# Nanobody variants against Flavobacterium TonB

The target was the energy transducer TonB from Flavobacterium, possibly a single domain of it.

Target sequence: MALQGNIAGDPKGNTNESTPSFISAIPPIPETPLTPGILEKSPEFPGGINAFIKIVSSRFQTPEIEESNTIKILVYFVVEPDGSITNISVPRSPGFDLDKEAIRVLKSIKTKWELGIYQGQAVRTQYSLPITIQIN

Starting nanobody, numbered sequentially along the chain: EVQLVESGGGLVQTGGSLRLSCTASGSISSVKYEGWYRQVPGTQYELVAGIWDDDDTDYEDSVKGRFTISRDNAKNTLYLQMNSLKPEDTGMYYCAGLWDSGDHWSWGQGTQVTVSS

Modelled complex:
């Protein structure tokens, strides 16, 4: 399959796809979010994943727990082509409604992600985020 | 930058075993998280097993008791021992990791695991 305005000449896929082609049409973007490992450009948070984690940590509200503890949460979400995040889930809750708190915090972050690119087009991308919260 | 190379995939019968290896190279710093993810074509990838910086582990429910994640920090190698394999374990297995010095995930190219009945 040949692409016009492909990644080599257009790193963010900003080439207009106005050229209709019944022979060389670019296949539809899959509805299933793509794995980051196969992307030509992975989605990125402005300032990097460490900047995102810093915001999450600063907004995270933890329950009062008498003992010091380290809480570990793996969060999944989808980065949409418009830079928003959707489908936020925590496959294994650490308890204490911390799964709900993680979802609340992620939804509160209004900053748009930079898009994942596959075959010159912005795509939905599944993303994993390991979060460590220290409770003193 | 960290580069990841997987090996150990293949075709095996139901009930069989495989051991996957993932060797990291490049600018390796302290790990935040690393693990094995799998994907059946047309589906979202899922965590199979992961390991935190303090060696605490995560397992997907359907693999608990059958799969074991481990790492050898001296060799910069992550392992997944897969026992009692079932046809539903079939998929492309990816090694992935997040290091303190990196601002994004590093992913391997994947190794195919196919479990026949």
């Amino acid at each position: 399959m040949a692409l016009q305005g492909n990644i080599a000449g257009d790193p963010k896929g900003n080439t207009n796809e106005s050229t209709p082609s019944f022979i060389s049409a670019i296949p539809p973007i899959p509805e299933t979010p793509l794995t980051p490992g196969i992307l030509e450009k992975s989605p990125e948070f402005p300032g990097g994943i460490n900047a995102f984690i810093k915001i999450v940590s600063s907004r995270f509200q933890t329950p009062e727990i008498e003992e010091s503890n380290t809480i570990k949460i793996l969060v999944y979400f989808v980065v949409e082509p418009d830079g928003s995040i959707t489908n936020i889930s925590v496959p294994r809750s650490p308890g204490f409604d911390l799964d709900k708190e993680a979802i609340r915090v992620l939804k509160s972050i209004k900053t748009k992600w930079e898009l994942g690119i596959y075959q010159g087009q912005a795509v939905r991308t599944q993303y994993s985020l390991p979060i460590t919260i220290q409770i003193n | 930058e960290v580069q990841l190379v997987e090996s150990g995939g293949g075709l095996v019968q139901t009930g069989g075993s495989l051991r996957l290896s993932c060797t990291a190279s490049g600018s390796i710093s302290s790990v935040k998280y690393e693990g094995w993810y799998r994907q059946v074509p047309g589906t979202q990838y899922e965590l199979v097993a992961g390991i935190w910086d303090d060696d605490d582990t995560d397992y997907e429910d359907s693999v608990k008791g059958r799969f074991t994640i481990s790492r050898d920090n001296a060799k910069n190698t992550l392992y997944l021992q897969m026992n009692s394999l079932k046809p539903e374990d079939t998929g492309m297995y990816y090694c992935a990791g997040l290091w303190d010095s990196g601002d994004h995930w590093s992913w391997g190219q994947g190794t195919q695991v196919t479990v026949s009945s």

All structures and binding outcomes here came from computation, and none was measured.

## CDR3 at the target's helix

The first variant was D103T. Binder D103 formed a backbone-to-backbone hydrogen bond with I49, in a helix of the target. With threonine, engagement was predicted to be preserved, and the starting design remained the current lead. T103 only grazed I49, so neither the aspartate nor that bond seemed essential.

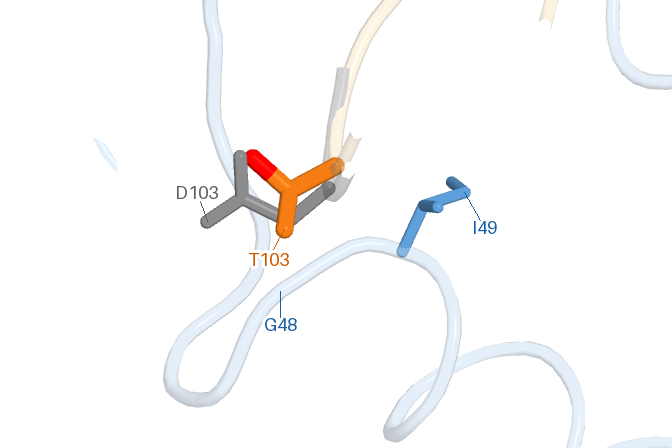
D103T beside target G48 and I49, with the old side chain in gray, the new one in orange and the target's residues in blue. Throughout, dashed lines are the polar contacts of just the one model drawn; the description keeps to bonds found in a majority of the models.

## CDR2 on the target's strands

W52L replaced a CDR2 tryptophan that lay against target strand residues K72, I73, P130 and I131. Predicted affinity went down sharply. The variant could not be placed on the target with confidence. Leucine is hydrophobic but much smaller, and probably could not cover the same surface.

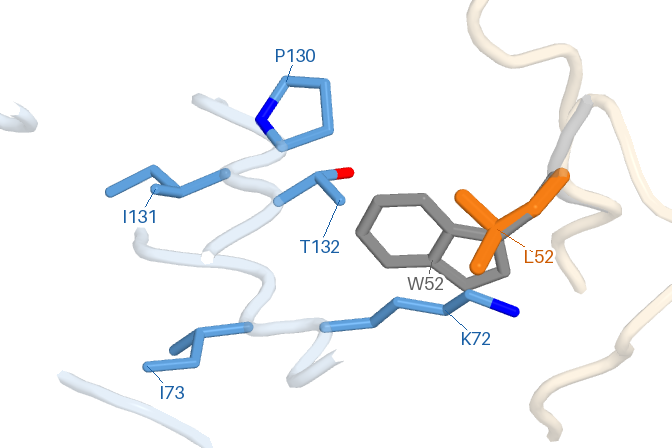
W52L laid onto the earlier design's pose, with target K72, I73, P130, I131 and T132.

W52Q put a polar amide in place of the same ring. Relative to the current lead, it was predicted to bind far worse. Again no reliable binding geometry emerged. Both replacements lacked the broad, flat face of tryptophan, which suggested that this patch needed one.

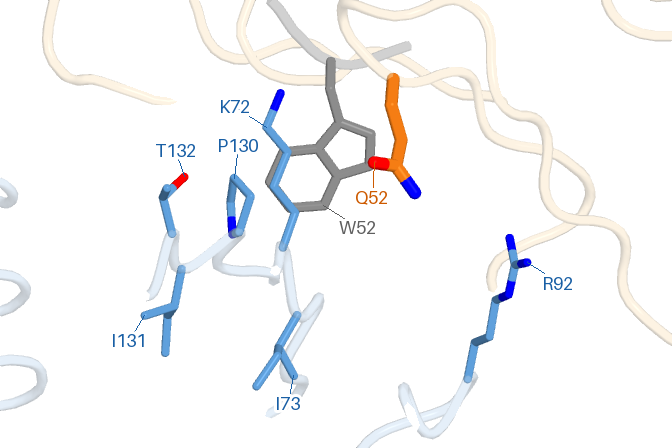
W52Q near target K72, I73, P130 and I131.

## CDR1 and CDR3

Y33E/G102Y changed two loops at once. Binder Y33, in CDR1, rested on target P130, while G102, in CDR3, brushed target I49 and N50. The variant showed a large loss of predicted affinity compared with the current lead. E33 hardly reached P130, and Y102 made only marginal contact with N50. Aromatic rings stack well on proline and a carboxylate is a poor substitute, but the loss could not be assigned to either replacement alone.

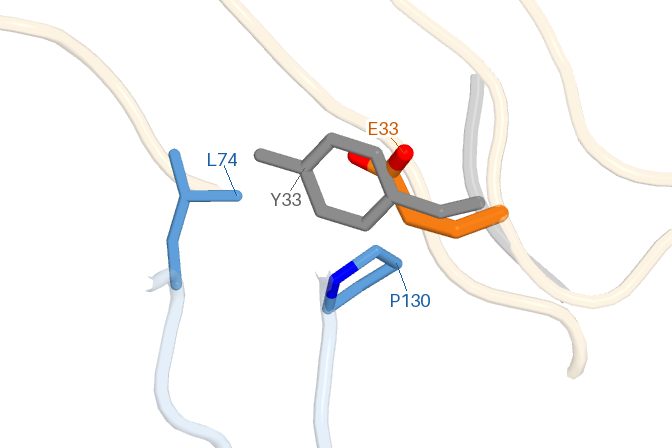
Y33E with target L74 and P130.

## CDR2 near target R92

D58W replaced a CDR2 aspartate at the fringe of target loop residue R92. This binder was expected to bind less avidly than the current lead. W58 packed against R92, while the hydrogen bond from binder framework Q39 to target T35 disappeared. The added contact may not have made up for removing a negative charge near the arginine.

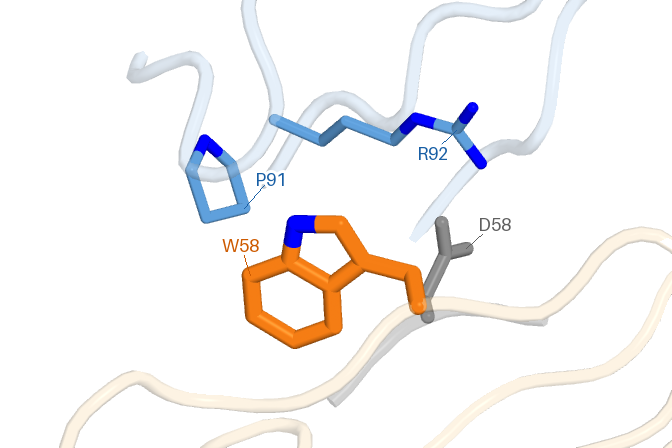
D58W with target P91 and R92.

## CDR3 along the target's strand

W105M replaced a CDR3 tryptophan that lay across target Y127, S128 and P130 and hydrogen-bonded to the S128 backbone. Engagement was predicted to be enhanced, and the variant became the current lead. M105 kept only the packing on P130, and the bond from binder Q39 to target T35 was lost here too. The contacts did not explain the gain, though a slimmer, flexible side chain may have fitted more easily.

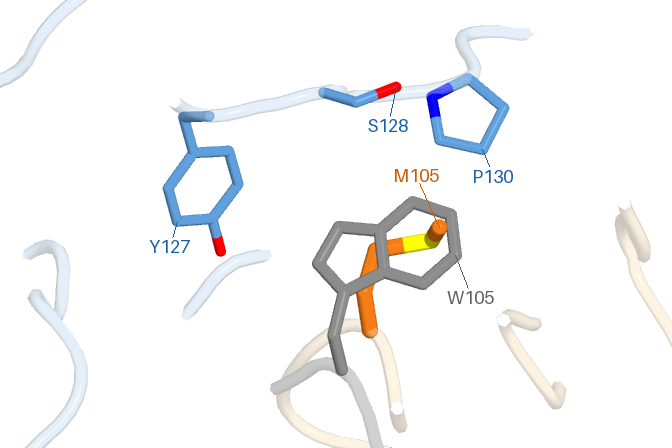
W105M with target Y127, S128 and P130.

## The aromatic residues around target P130

W52H, made on the lead carrying M105, put a smaller ring where tryptophan covered target K72, I73, P130 and I131. Predicted affinity fell steeply. H52 packed only against K72, and binder Y59 lost its backbone hydrogen bond to target R92. Aromatic character alone was apparently insufficient, since the small, polar ring did not span the patch.

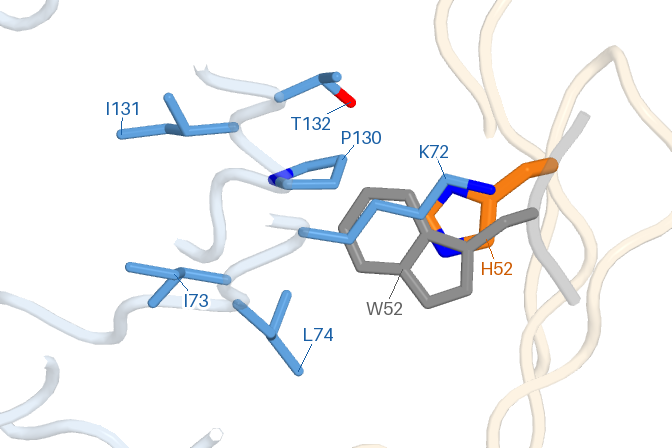
W52H with target K72, I73, P130 and I131.

Y33I replaced the CDR1 tyrosine, which in the current lead touched both L74 and P130 of the target. Against that lead, it was judged likely to bind far worse. I33 still met P130 but not L74. Binder W52 also lost its contact with target I131, and binder D61 its salt bridge to target R92. A branched aliphatic side chain seemed unable to stand in for the ring, which may also have helped to seat W52.

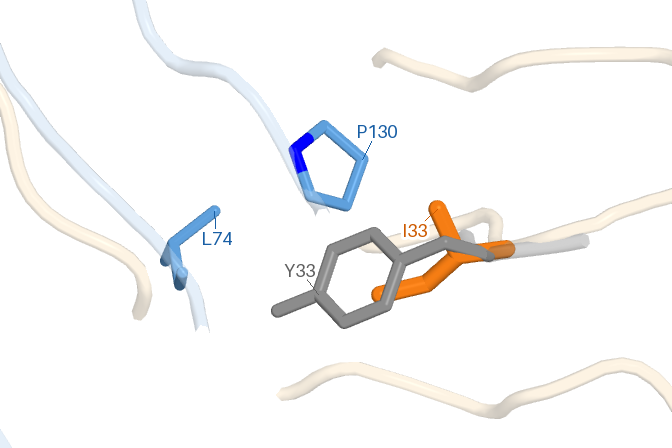
Y33I with target L74 and P130.

## Binder positions 58 and 59

D58Y replaced the aspartate that, in the current lead, packed against target R92. The variant showed a loss of predicted affinity. Y58 lay against target P91 and R92 and hydrogen-bonded to the P91 backbone, and binder Y37 gained packing on target Y76. However, R92 lost its bonds to binder Y59 and D61, and binder Y45 came away from target P36. As with tryptophan, a bulky neutral ring seemed to suit the arginine's surroundings less well than a small acid.

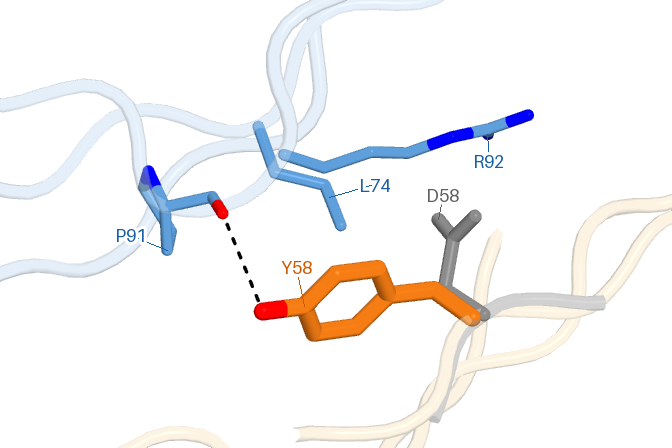
D58Y with target L74, P91 and R92.

Y59F removed the hydroxyl from a CDR2 residue whose backbone hydrogen-bonded to target R92. This binder was expected to bind about as avidly as the current lead, and it was not carried forward. F59 kept the bond, as was reasonable for a contact made through the main chain.

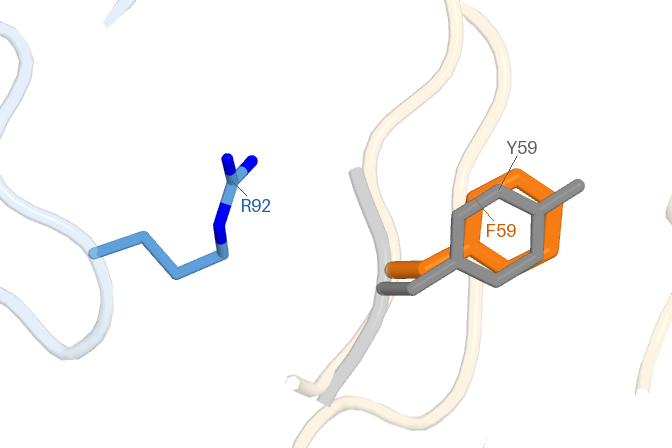
Y59F with target R92.

## CDR1 and the CDR3 loop

Y33F/D103Y paired two replacements. Binder Y33 sat on target L74 and P130, and D103 held its backbone bond to target I49. With both changes, modelled engagement was enhanced, and the variant became the current lead.

F33 kept a ring on P130 but no longer packed on L74. Y103 retained the I49 bond, lay along target loop residues E44, G47 and G48, and hydrogen-bonded to the backbone of both glycines. Nearby, binder H104 gained contact with target E44, and M105 gained packing and a backbone hydrogen bond with target Y127. Either a less polar ring at 33 or a better-seated CDR3 could have helped, and this variant did not separate them.

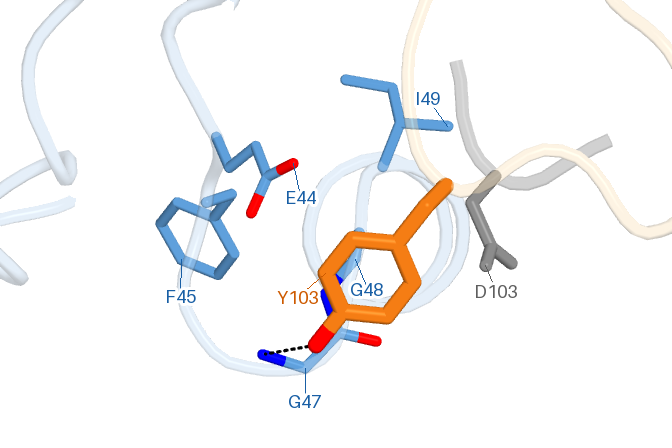
D103Y with target E44, F45, G47, G48 and I49.

## CDR2 at target K72 and P130

W52Q was tried again on the new lead, where the tryptophan touched target K72, P130 and I131. Predicted affinity dropped a long way, and the complex could not be modelled with confidence. The gains elsewhere had evidently not eased the dependence on this ring.

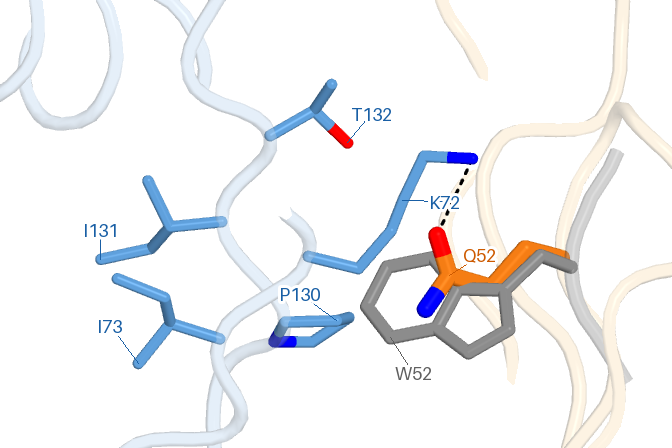
W52Q near target K72, I73, P130, I131 and T132.

## CDR3 at the target's loop before the helix

Y103V replaced the tyrosine that contacted target E44, G47, G48 and I49. It was predicted to bind about the same as the current lead, which stayed unchanged. V103 kept only the backbone bond to I49, so the tyrosine's other contacts appeared to contribute little.

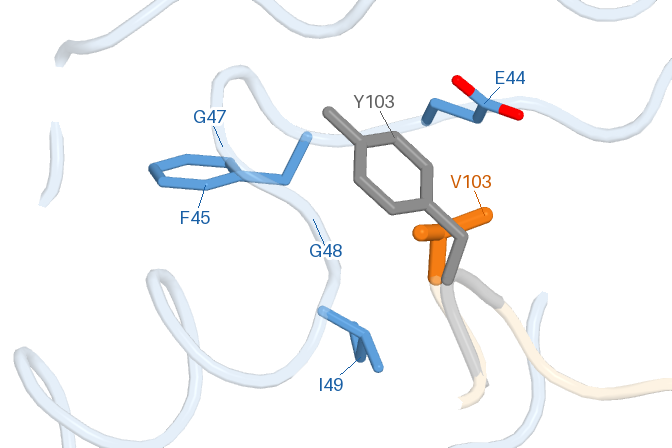
Y103V with target E44, F45, G47, G48 and I49.

H104N replaced the neighboring histidine, which rested against target S42 and E44. The variant showed a gain in predicted affinity and became the current lead. N104 hydrogen-bonded to the backbone of target P43, and both packed against and hydrogen-bonded to target Y127. The compact amide, able to donate and accept hydrogen bonds, probably helped by bridging the target's loop and strand.

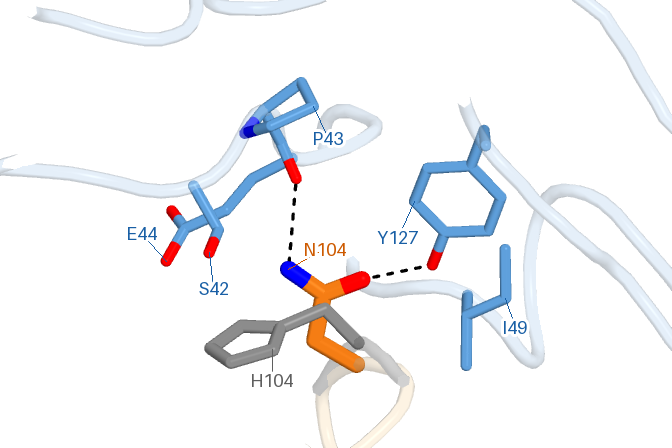
H104N with target S42, P43, E44, I49 and Y127.

Y103D restored the original aspartate in the lead carrying N104, where tyrosine still touched target E44, G47, G48 and I49. This binder was expected to bind about as avidly as the current lead and was not kept. D103 made only the backbone bond to I49. The neutral reversal suggested that the earlier paired gain owed more to Y33F, although position 104 had changed in between.

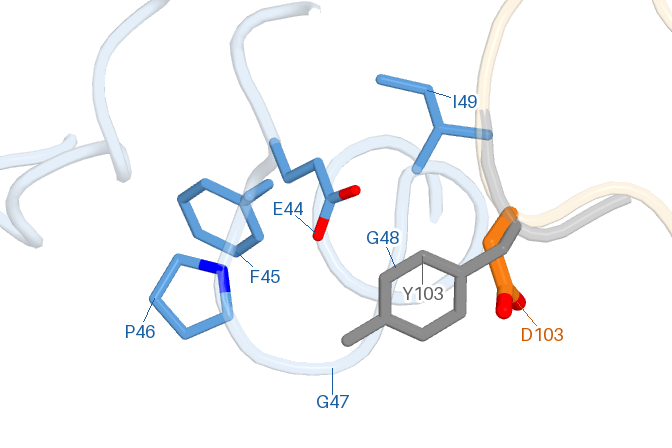
Y103D with target E44, F45, P46, G47, G48 and I49.

Y103F removed the hydroxyl from the same tyrosine, which hydrogen-bonded to the backbone of target G47 and G48. Engagement was predicted to be preserved, and the lead stayed as it was. F103 kept the packing on target E44, G47 and G48 and the backbone bond to I49, but lost the bonds to the glycines. Those bonds seemed dispensable, perhaps because water could satisfy the same groups.

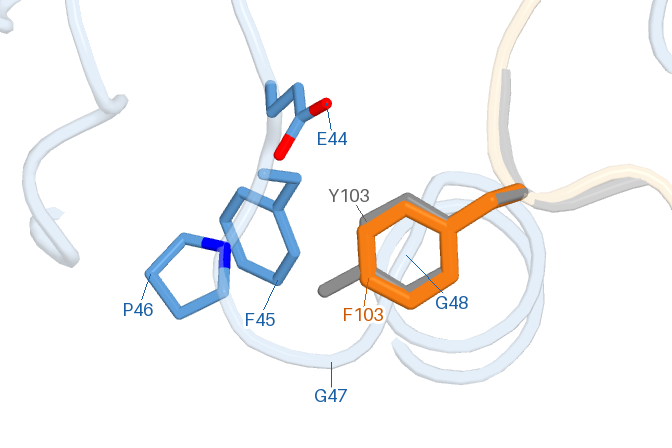
Y103F with target E44, F45, P46, G47 and G48.

## The complex as a whole

The best design carried Y33F/D103Y/H104N/W105M. It was predicted to bind far better than the starting nanobody, with a confidently modelled interface.

Final sequence: EVQLVESGGGLVQTGGSLRLSCTASGSISSVKFEGWYRQVPGTQYELVAGIWDDDDTDYEDSVKGRFTISRDNAKNTLYLQMNSLKPEDTGMYYCAGLWDSGYNMSWGQGTQVTVSS

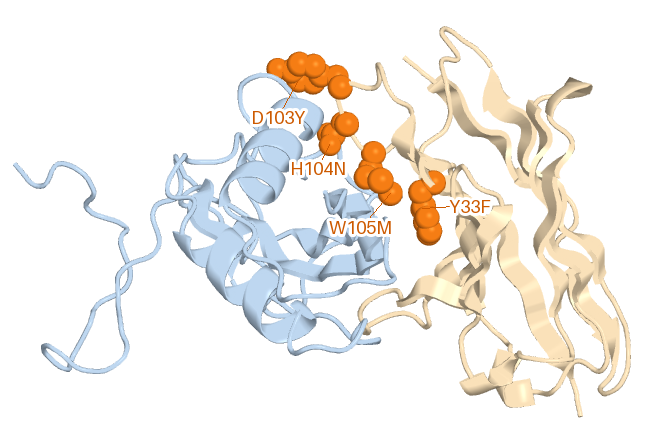
The final complex, with the target in pale blue, the binder in pale orange and the side chains that differ from the start as orange spheres.

## What TonB wants from a binder

The predictions favored aromatic cover over the target's strands around P130. Binder position 52 needed tryptophan against target K72, P130 and I131, with leucine, glutamine and histidine all faring much worse. Position 33 favored a ring on P130, with no need for a hydroxyl, whereas isoleucine served poorly.

In CDR3, the predictions preferred methionine to tryptophan at 105, beside target Y127 and P130, and asparagine to histidine at 104, between target P43 and Y127. Position 103 accepted aspartate, threonine, valine, tyrosine and phenylalanine, and position 59 accepted either tyrosine or phenylalanine.

Other modelled contacts were never tested by replacement. Binder D54 and D56 formed salt bridges with target K72, and binder K32 hydrogen-bonded to target N50. Framework residues Y37, Y45 and L47 covered a target surface that included L74, Y76, Q126 and S128.

The changes to avoid, by these predictions, were shrinking W52, removing the ring at 33, and replacing D58 with a bulky aromatic beside target R92. Extra contacts alone were a poor guide, since they accompanied weaker predicted binding at 58 and made little difference at 103.